Side-chain swaps in a nanobody against a Microvirga DUF6894 protein

The nanobody covers a surface of the Microvirga DUF6894 domain-containing protein where two strands and an acidic loop lie beside a helical region bearing hydrophobic side chains. All structures and binding changes here are computed, not measured.

Target: MPRFYIDLRSHFGTTEDPEGVELPDIATAKAEALKIAASLSGNWAHLPPQYSADIRIEIMSEDLRPLLMIPYFEIASSSLESNLLDQQM

Starting nanobody: QVQLVESGGGLVRPGGSLRLSCAASGSIIRYYDMGWYRQAPGKQRELVARISNRGSTDYADSVKGRFTISRDNAKNAVYLQMNSLKPEDTAVYYCNAENDALPGLEYWGQGTQVTVSS

Computed backbone of the complex, before any changes:
């Protein structure tokens, strides 16, 4: 199973994934990255908007080649979509 | 999001040992720099030991050679092995998590009391 490294990048720097995760494909890696971003997103709303808009995730291959970049608007949209689904109950 | 719960504190004689544990939930700690801080009554909180998300460690001079920080990302936990304890190590010990890419997002446990007394 391929290993993906899921790095967090922002205006302030990069947190490199030290271990990576074995997942079957890039679509699954994107879903995992969005789950990780949600778990990290606690006080993102407290940052000035110009700094939070710079937050992004980069999914890397095992050879550390960039495969996919997930911008803040997609991370934020995923959280909003989850909240809307909760409200439909 | 991140909740940190310390354990392993107690009363111990000078020269004794304790192992503190910090169990994390709500997020995976492999993205966090983790640390132990302590605060004695009437004093400022001070860094004891820190371990980066990549495993690099740093210690206060007063504990070097006696304390060892470690992390187990699979168990989502951080540890502080405290040997050769002295009365001046008496304090509340706090676990801390922070992420360099998101400054200002840091989390603290509630603390565990360590008392070194004859």
């Amino acid at each position: 199973m391929p290993r993906f490294y899921i790095d967090l990048r922002s205006h302030f720097g990069t947190t490199e994934d030290p271990e990576g995760v074995e997942l079957p494909d890039i679509a699954t890696a994107k879903a995992e990255a969005l789950k990780i971003a949600a778990s990290l997103s606690g006080n993102w709303a407290h940052l000035p908007p110009q700094y939070s808009a710079d937050i992004r995730i980069e999914i890397m291959s095992e050879d550390l080649r960039p495969l996919l970049m997930i911008p803040y608007f997609e991370i934020a949209s995923s959280s909003l979509e989850s909240n809307l689904l909760d409200q439909q109950m | 999001q991140v909740q940190l719960v310390e354990s392993g504190g107690g009363l111990v004689r000078p020269g004794g040992s304790l192992r503190l544990s910090c169990a994390a939930s709500g997020s995976i700690i492999r993205y966090y720099d983790m640390g132990w801080y302590r605060q004695a009554p009437g004093k400022q909180r001070e860094l004891v030991a820190r371990i980066s998300n990549r495993g690099s460690t740093d210690y206060a001079d007063s504990v070097k050679g006696r304390f060892t920080i470690s992390r187990d990302n699979a168990k989502n936990a951080v540890y502080l092995q405290m040997n050769s304890l002295k009365p001046e190590d008496t304090a509340v010990y706090y676990c801390n998590a922070e992420n360099d890419a998101l400054p200002g997002l840091e989390y603290w446990g509630q603390g565990t009391q360590v008392t070194v007394s004859s």

Numbering is sequential along each chain and follows no antibody scheme. Every swap is made in the nanobody, and each variant is compared with the template, the best design up to that point.

1. R30N is computed to be neutral, and the template stands. In CDR1, R30 forms a salt bridge with target D17 and lies against P18 and E19 in the same loop. The shorter, uncharged asparagine only grazes P18 and E19, so the salt bridge appears dispensable.

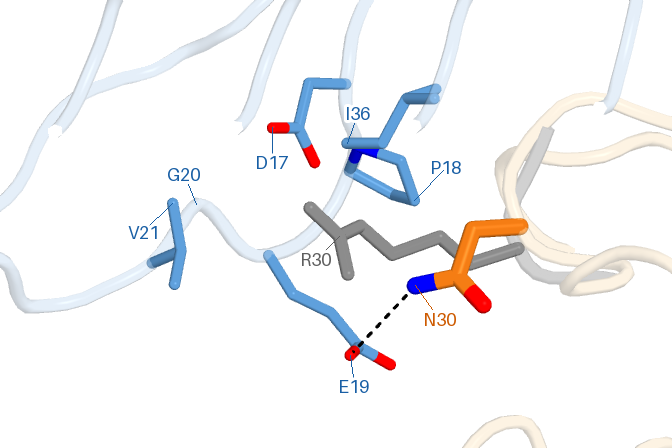
R30N beside target D17, P18 and E19, with the old side chain gray, the new one orange and target residues blue. Only one of the repeated predictions is pictured each time, with dashes for its possible hydrogen bonds; the text goes by what most predictions agree on, which may be fewer bonds.

2. For Y31P, the computed effect is strongly unfavorable. Y31 in CDR1 rests on target T15, D17 and I36 and hydrogen-bonds to D17 and the I6 backbone. The variant has no reliable placement on the target, plausibly because proline cannot fill the ring's space and constrains the loop.

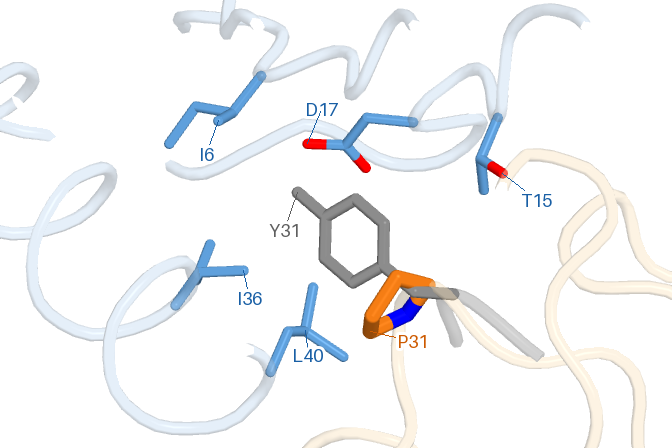
Y31P near target I6, T15, D17 and I36.

3. I28L+Y31L is computed to be strongly unfavorable. Both CDR1 residues originally touch target I36, and the variant's binding mode is uncertain. Leucine is hydrophobic but may be a poor substitute for a flat ring at 31, although I28L could also contribute.

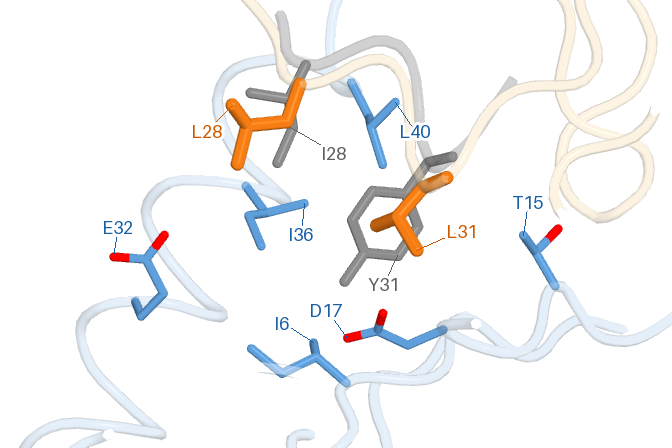
I28L+Y31L near target T15, D17 and I36.

4. The computed result for R30Q+Y32F+L102G is unfavorable. In the template, R30 pairs with target D17, Y32 in CDR1 touches target L40, and L102 in CDR3 covers target L8. No dependable pose emerges. Glycine removes a hydrophobic side chain and loosens CDR3, a possible cause that cannot be separated from the other swaps.

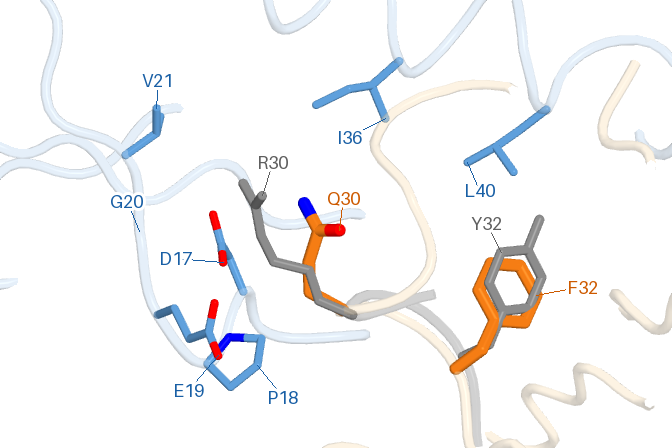
R30Q+Y32F near target D17, P18, E19 and L40.

5. Y31A+A101Y is computed to be highly unfavorable. It removes the ring that lies on target T15, D17 and I36 and adds one in CDR3, where A101 fits against target G13 and T14 and bonds through its backbone to S10. With no trustworthy pose, a cavity at 31 and crowding at 101 both remain possible explanations.

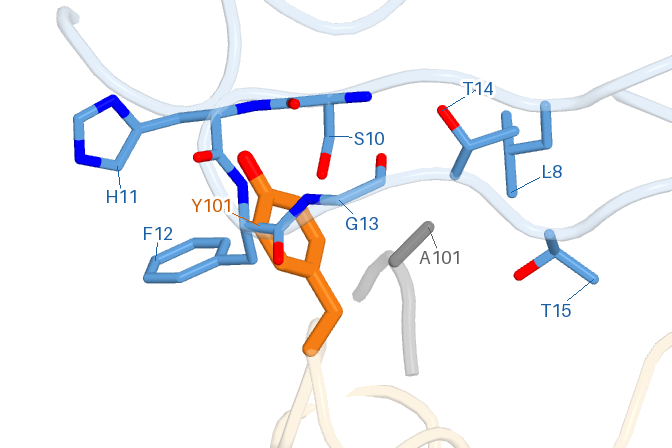
A101Y, laid onto the earlier design's pose, near target S10, G13 and T14.

6. S27R+N99W+P103V gives a strongly unfavorable computed change. S27 in CDR1 hydrogen-bonds to target S39, while in CDR3, N99 bonds to target T15 and P103 rests on target F12. The variant cannot be placed with confidence. Two small polar residues become bulky and the loop loses a rigid proline, so no single cause stands out.

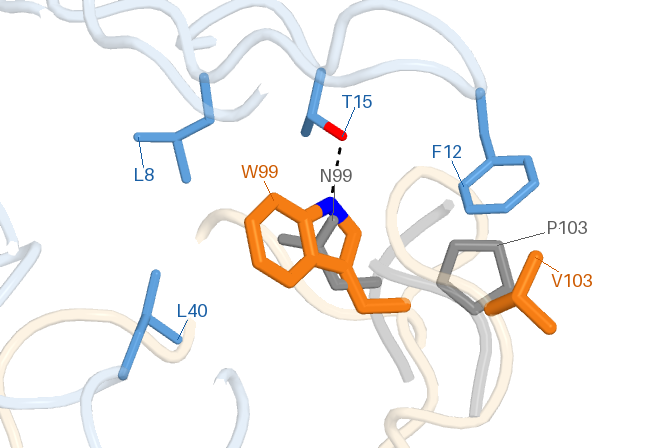
N99W+P103V near target F12 and T15.

7. R30M+Y31K+Y107S is also computed to be strongly unfavorable, and the starting design remains the template. R30 and Y31 both engage target D17, whereas Y107 in CDR3 has no stable contact. The variant's pose is unresolved. Lysine could in principle pair with D17, but it offers no ring to cover target T15 and I36, which may matter more.

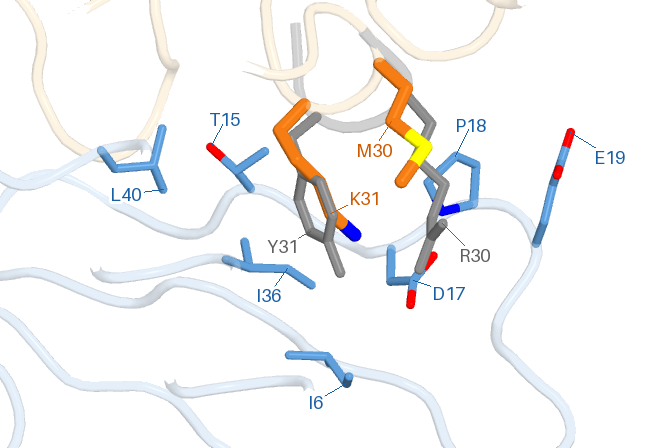
R30M+Y31K near target T15, D17, E19 and I36.

8. Y31F+L102F is computed to be neutral and is not carried forward. F31 loses the hydroxyl's hydrogen bonds but keeps the packing on target T15, D17 and I36, and also reaches L8. F102 leaves target L8 for N43, W44 and I55. The ring at 31 thus seems more important than its hydroxyl, though the two swaps may offset each other.

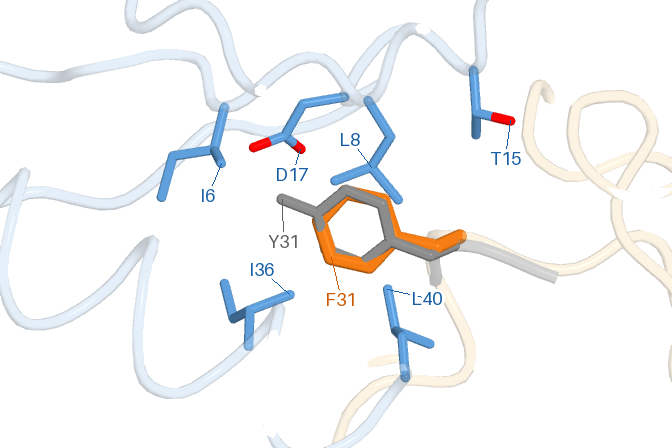
Y31F near target L8, T15, D17 and I36.

9. D100V is computed to be strongly favorable and becomes the template. In CDR3, D100 only brushes target F12, whereas valine packs against target T15. Nanobody S27 and Y107 also gain hydrogen bonds to the backbones of target S39 and L40, respectively. Valine probably helps by replacing a charge that is costly to bury with a branched side chain suited to lying along a strand.

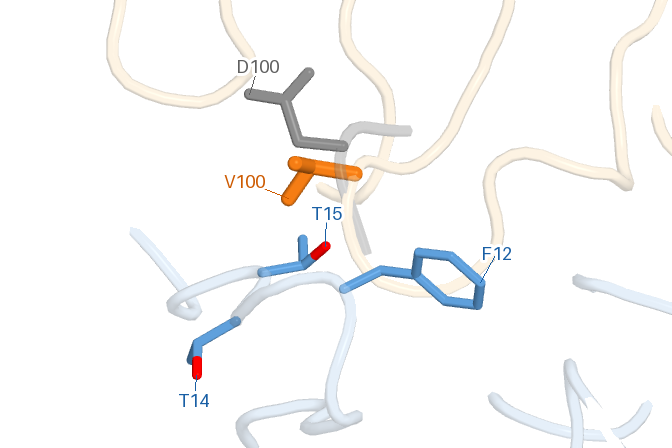
D100V beside target F12, T14 and T15.

10. With S27R+R54F+A101L, the computed change is strongly unfavorable. R27 loses the bonds to target S39, and F54 in CDR2 trades a salt bridge with target E16 for packing on E16 and P18. L101 touches target L8, R9, S10 and T14 but lacks alanine's backbone bond to S10. The added packing may not compensate for these lost polar contacts.

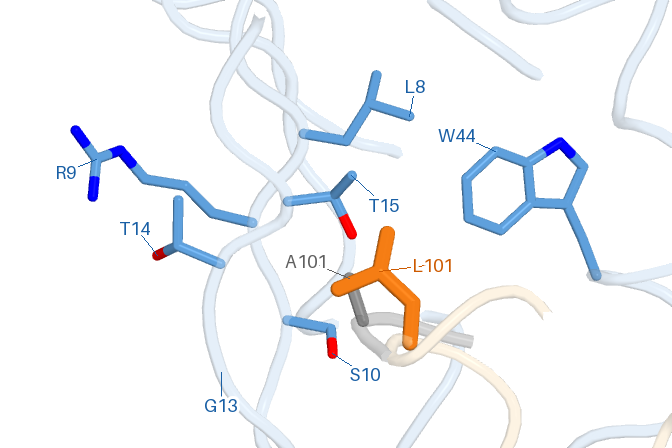
A101L among target L8, R9, S10 and T14.

11. N99L+L102I+G104L is computed to be favorable, and all three CDR3 swaps enter the template. L99 gives up the hydrogen bond to target T15 and packs on target L40. I102 keeps target W44 and I55, which L102 reaches in the preceding template, but releases L8. L104 covers target P48 and Y51, where glycine scarcely makes contact, and nanobody V100 gains a backbone bond to target T15. Broader hydrophobic coverage is a likely reason, though no swap can be credited alone.

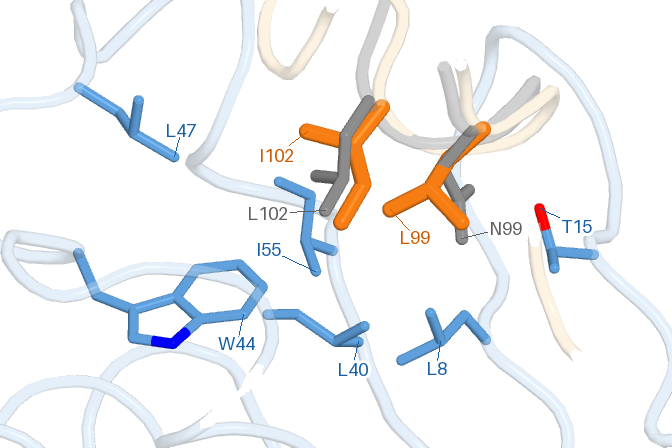
N99L+L102I near target L8, L40, W44 and I55.

12. The computed effect of Y31F+Y107R is favorable, and the pair is adopted. F31 again loses its hydrogen bonds while staying on target T15, D17 and I36. R107 loses tyrosine's bond to the target L40 backbone and makes no lasting contact. Nanobody L105 gains packing on target L40 and W44, which may help, but the swapped residues' own contacts do not explain the gain.

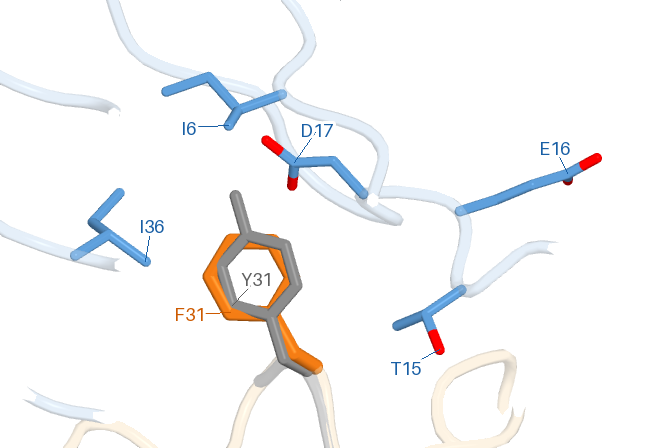
Y31F beside target I6, T15, D17 and I36.

13. S27H+L105G is computed to be unfavorable. H27 loses serine's hydrogen bond to target S39, and G105 in CDR3 loses leucine's packing on target L40, S41 and W44. Nanobody I28 picks up contacts with target S39 and L40, apparently too little to make up for these losses.

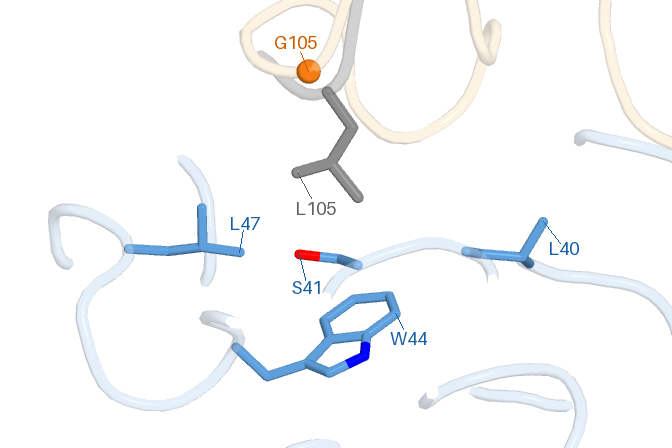
L105G near target L40, S41 and W44.

14. L105S on its own is computed to be unfavorable. Serine touches target N43 instead of L40, S41 and W44, and nearby hydrogen bonds rearrange, with nanobody Q1 losing its backbone bond to target S39. A small polar residue seems unable to replace leucine on this largely hydrophobic patch, consistent with the glycine variant.

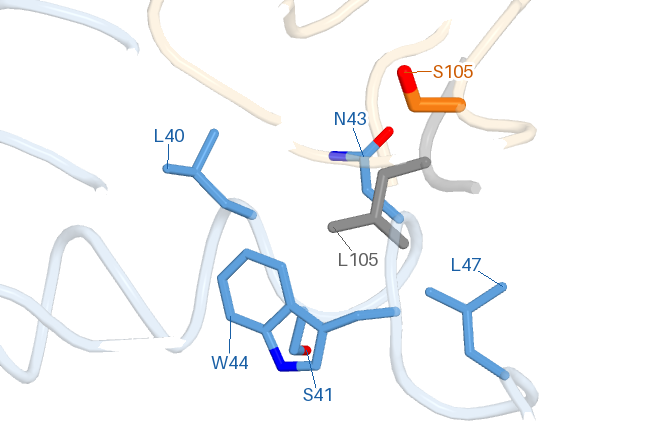
L105S near target L40, S41, N43 and W44.

15. For S27I+Y32F, the computed outcome is unfavorable. Isoleucine has no hydroxyl to bond with target S39 and hardly reaches it, while F32 keeps the contact with target L40. Nanobody Q1 also loses its bond to target S39, and L105 slips off target W44. The contacts point toward position 27, but neither swap is isolated.

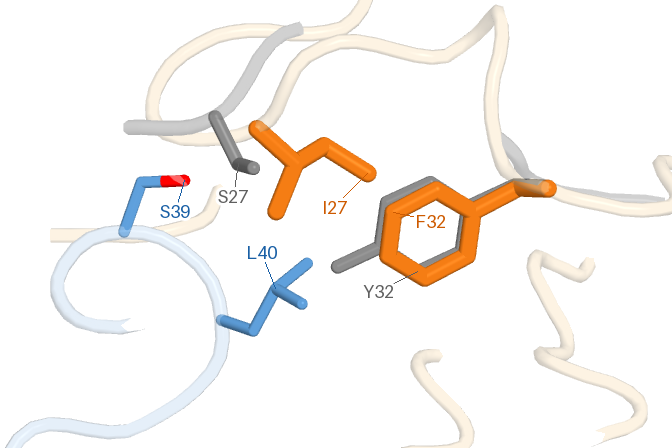
S27I+Y32F beside target S39 and L40.

16. Y32V+L99I is computed to be unfavorable. Valine no longer reaches target L40, and I99 keeps L40 but exchanges target L8 for T15. Nanobody S27 also loses its hold on target S39. Both new side chains are hydrophobic, which suggests that length and branching matter here as well.

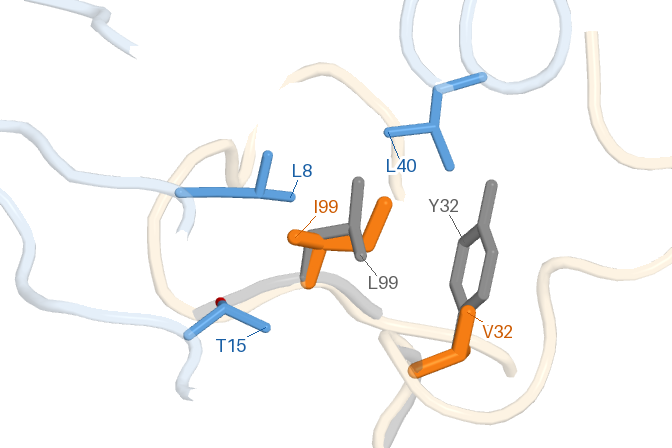
Y32V+L99I near target L8, T15 and L40.

17. A101L alone is computed to be strongly unfavorable. Leucine keeps target L8 and R9 and the backbone bond to S10, and newly touches W44, but loses T14 and the backbone bond to T15. Nanobody V100 loses its own bond to target T15 too. The larger side chain probably pries CDR3 away from the strand, in keeping with the other variants that enlarge this position.

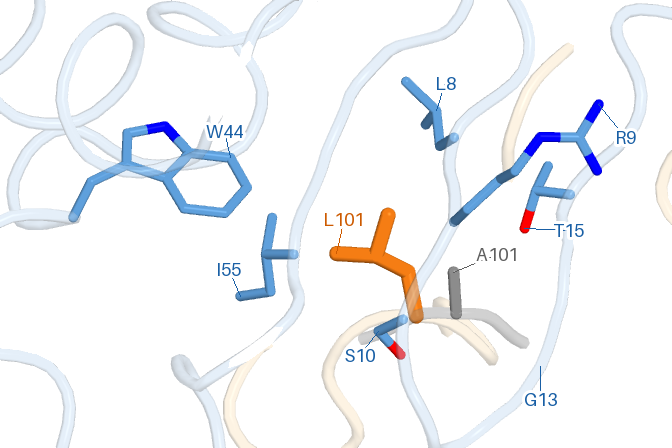
A101L among target L8, R9, S10, T15 and W44.

The best design is variant 12, which carries Y31F+N99L+D100V+L102I+G104L+Y107R. Its interface is predicted with confidence, and its computed binding is far more favorable than that of the starting nanobody.

Final nanobody: QVQLVESGGGLVRPGGSLRLSCAASGSIIRFYDMGWYRQAPGKQRELVARISNRGSTDYADSVKGRFTISRDNAKNAVYLQMNSLKPEDTAVYYCNAELVAIPLLERWGQGTQVTVSS

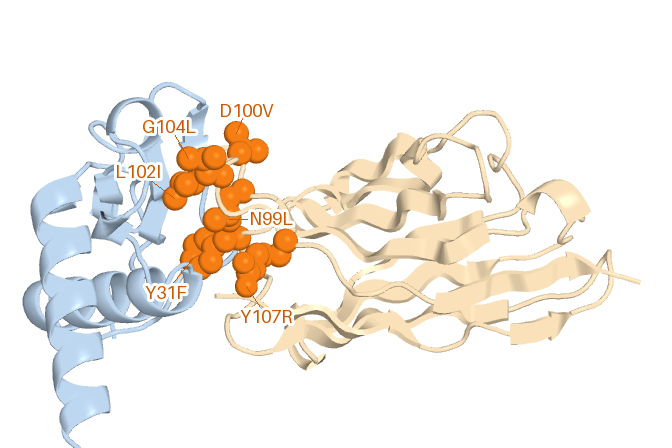
The final complex, with the target pale blue, the nanobody pale orange and side chains that differ from the start as orange spheres.

Against this target, the predictions favor a hydrophobic CDR3 whose backbone lies close to target S10 and T15. The clearest preferences are valine over aspartate at 100, a small alanine at 101, and leucine at 105 to cover target L40 and W44. L99, I102 and L104 are favored as a group, reaching target L8 and L40, W44 and I55, and P48 and Y51, respectively.

In CDR1, the predictions favor an aromatic ring at 31 over target T15, D17 and I36, with the hydroxyl optional. S27 opposite target S39 and Y32 on target L40 appear worth keeping, though the evidence comes only from combined swaps. Nanobody R30 and R54 complement the acidic loop, but the R30 salt bridge seems expendable. The changes to avoid are added bulk at 101, a return to aspartate at 100, loss of the ring at 31, and small or polar residues at 105.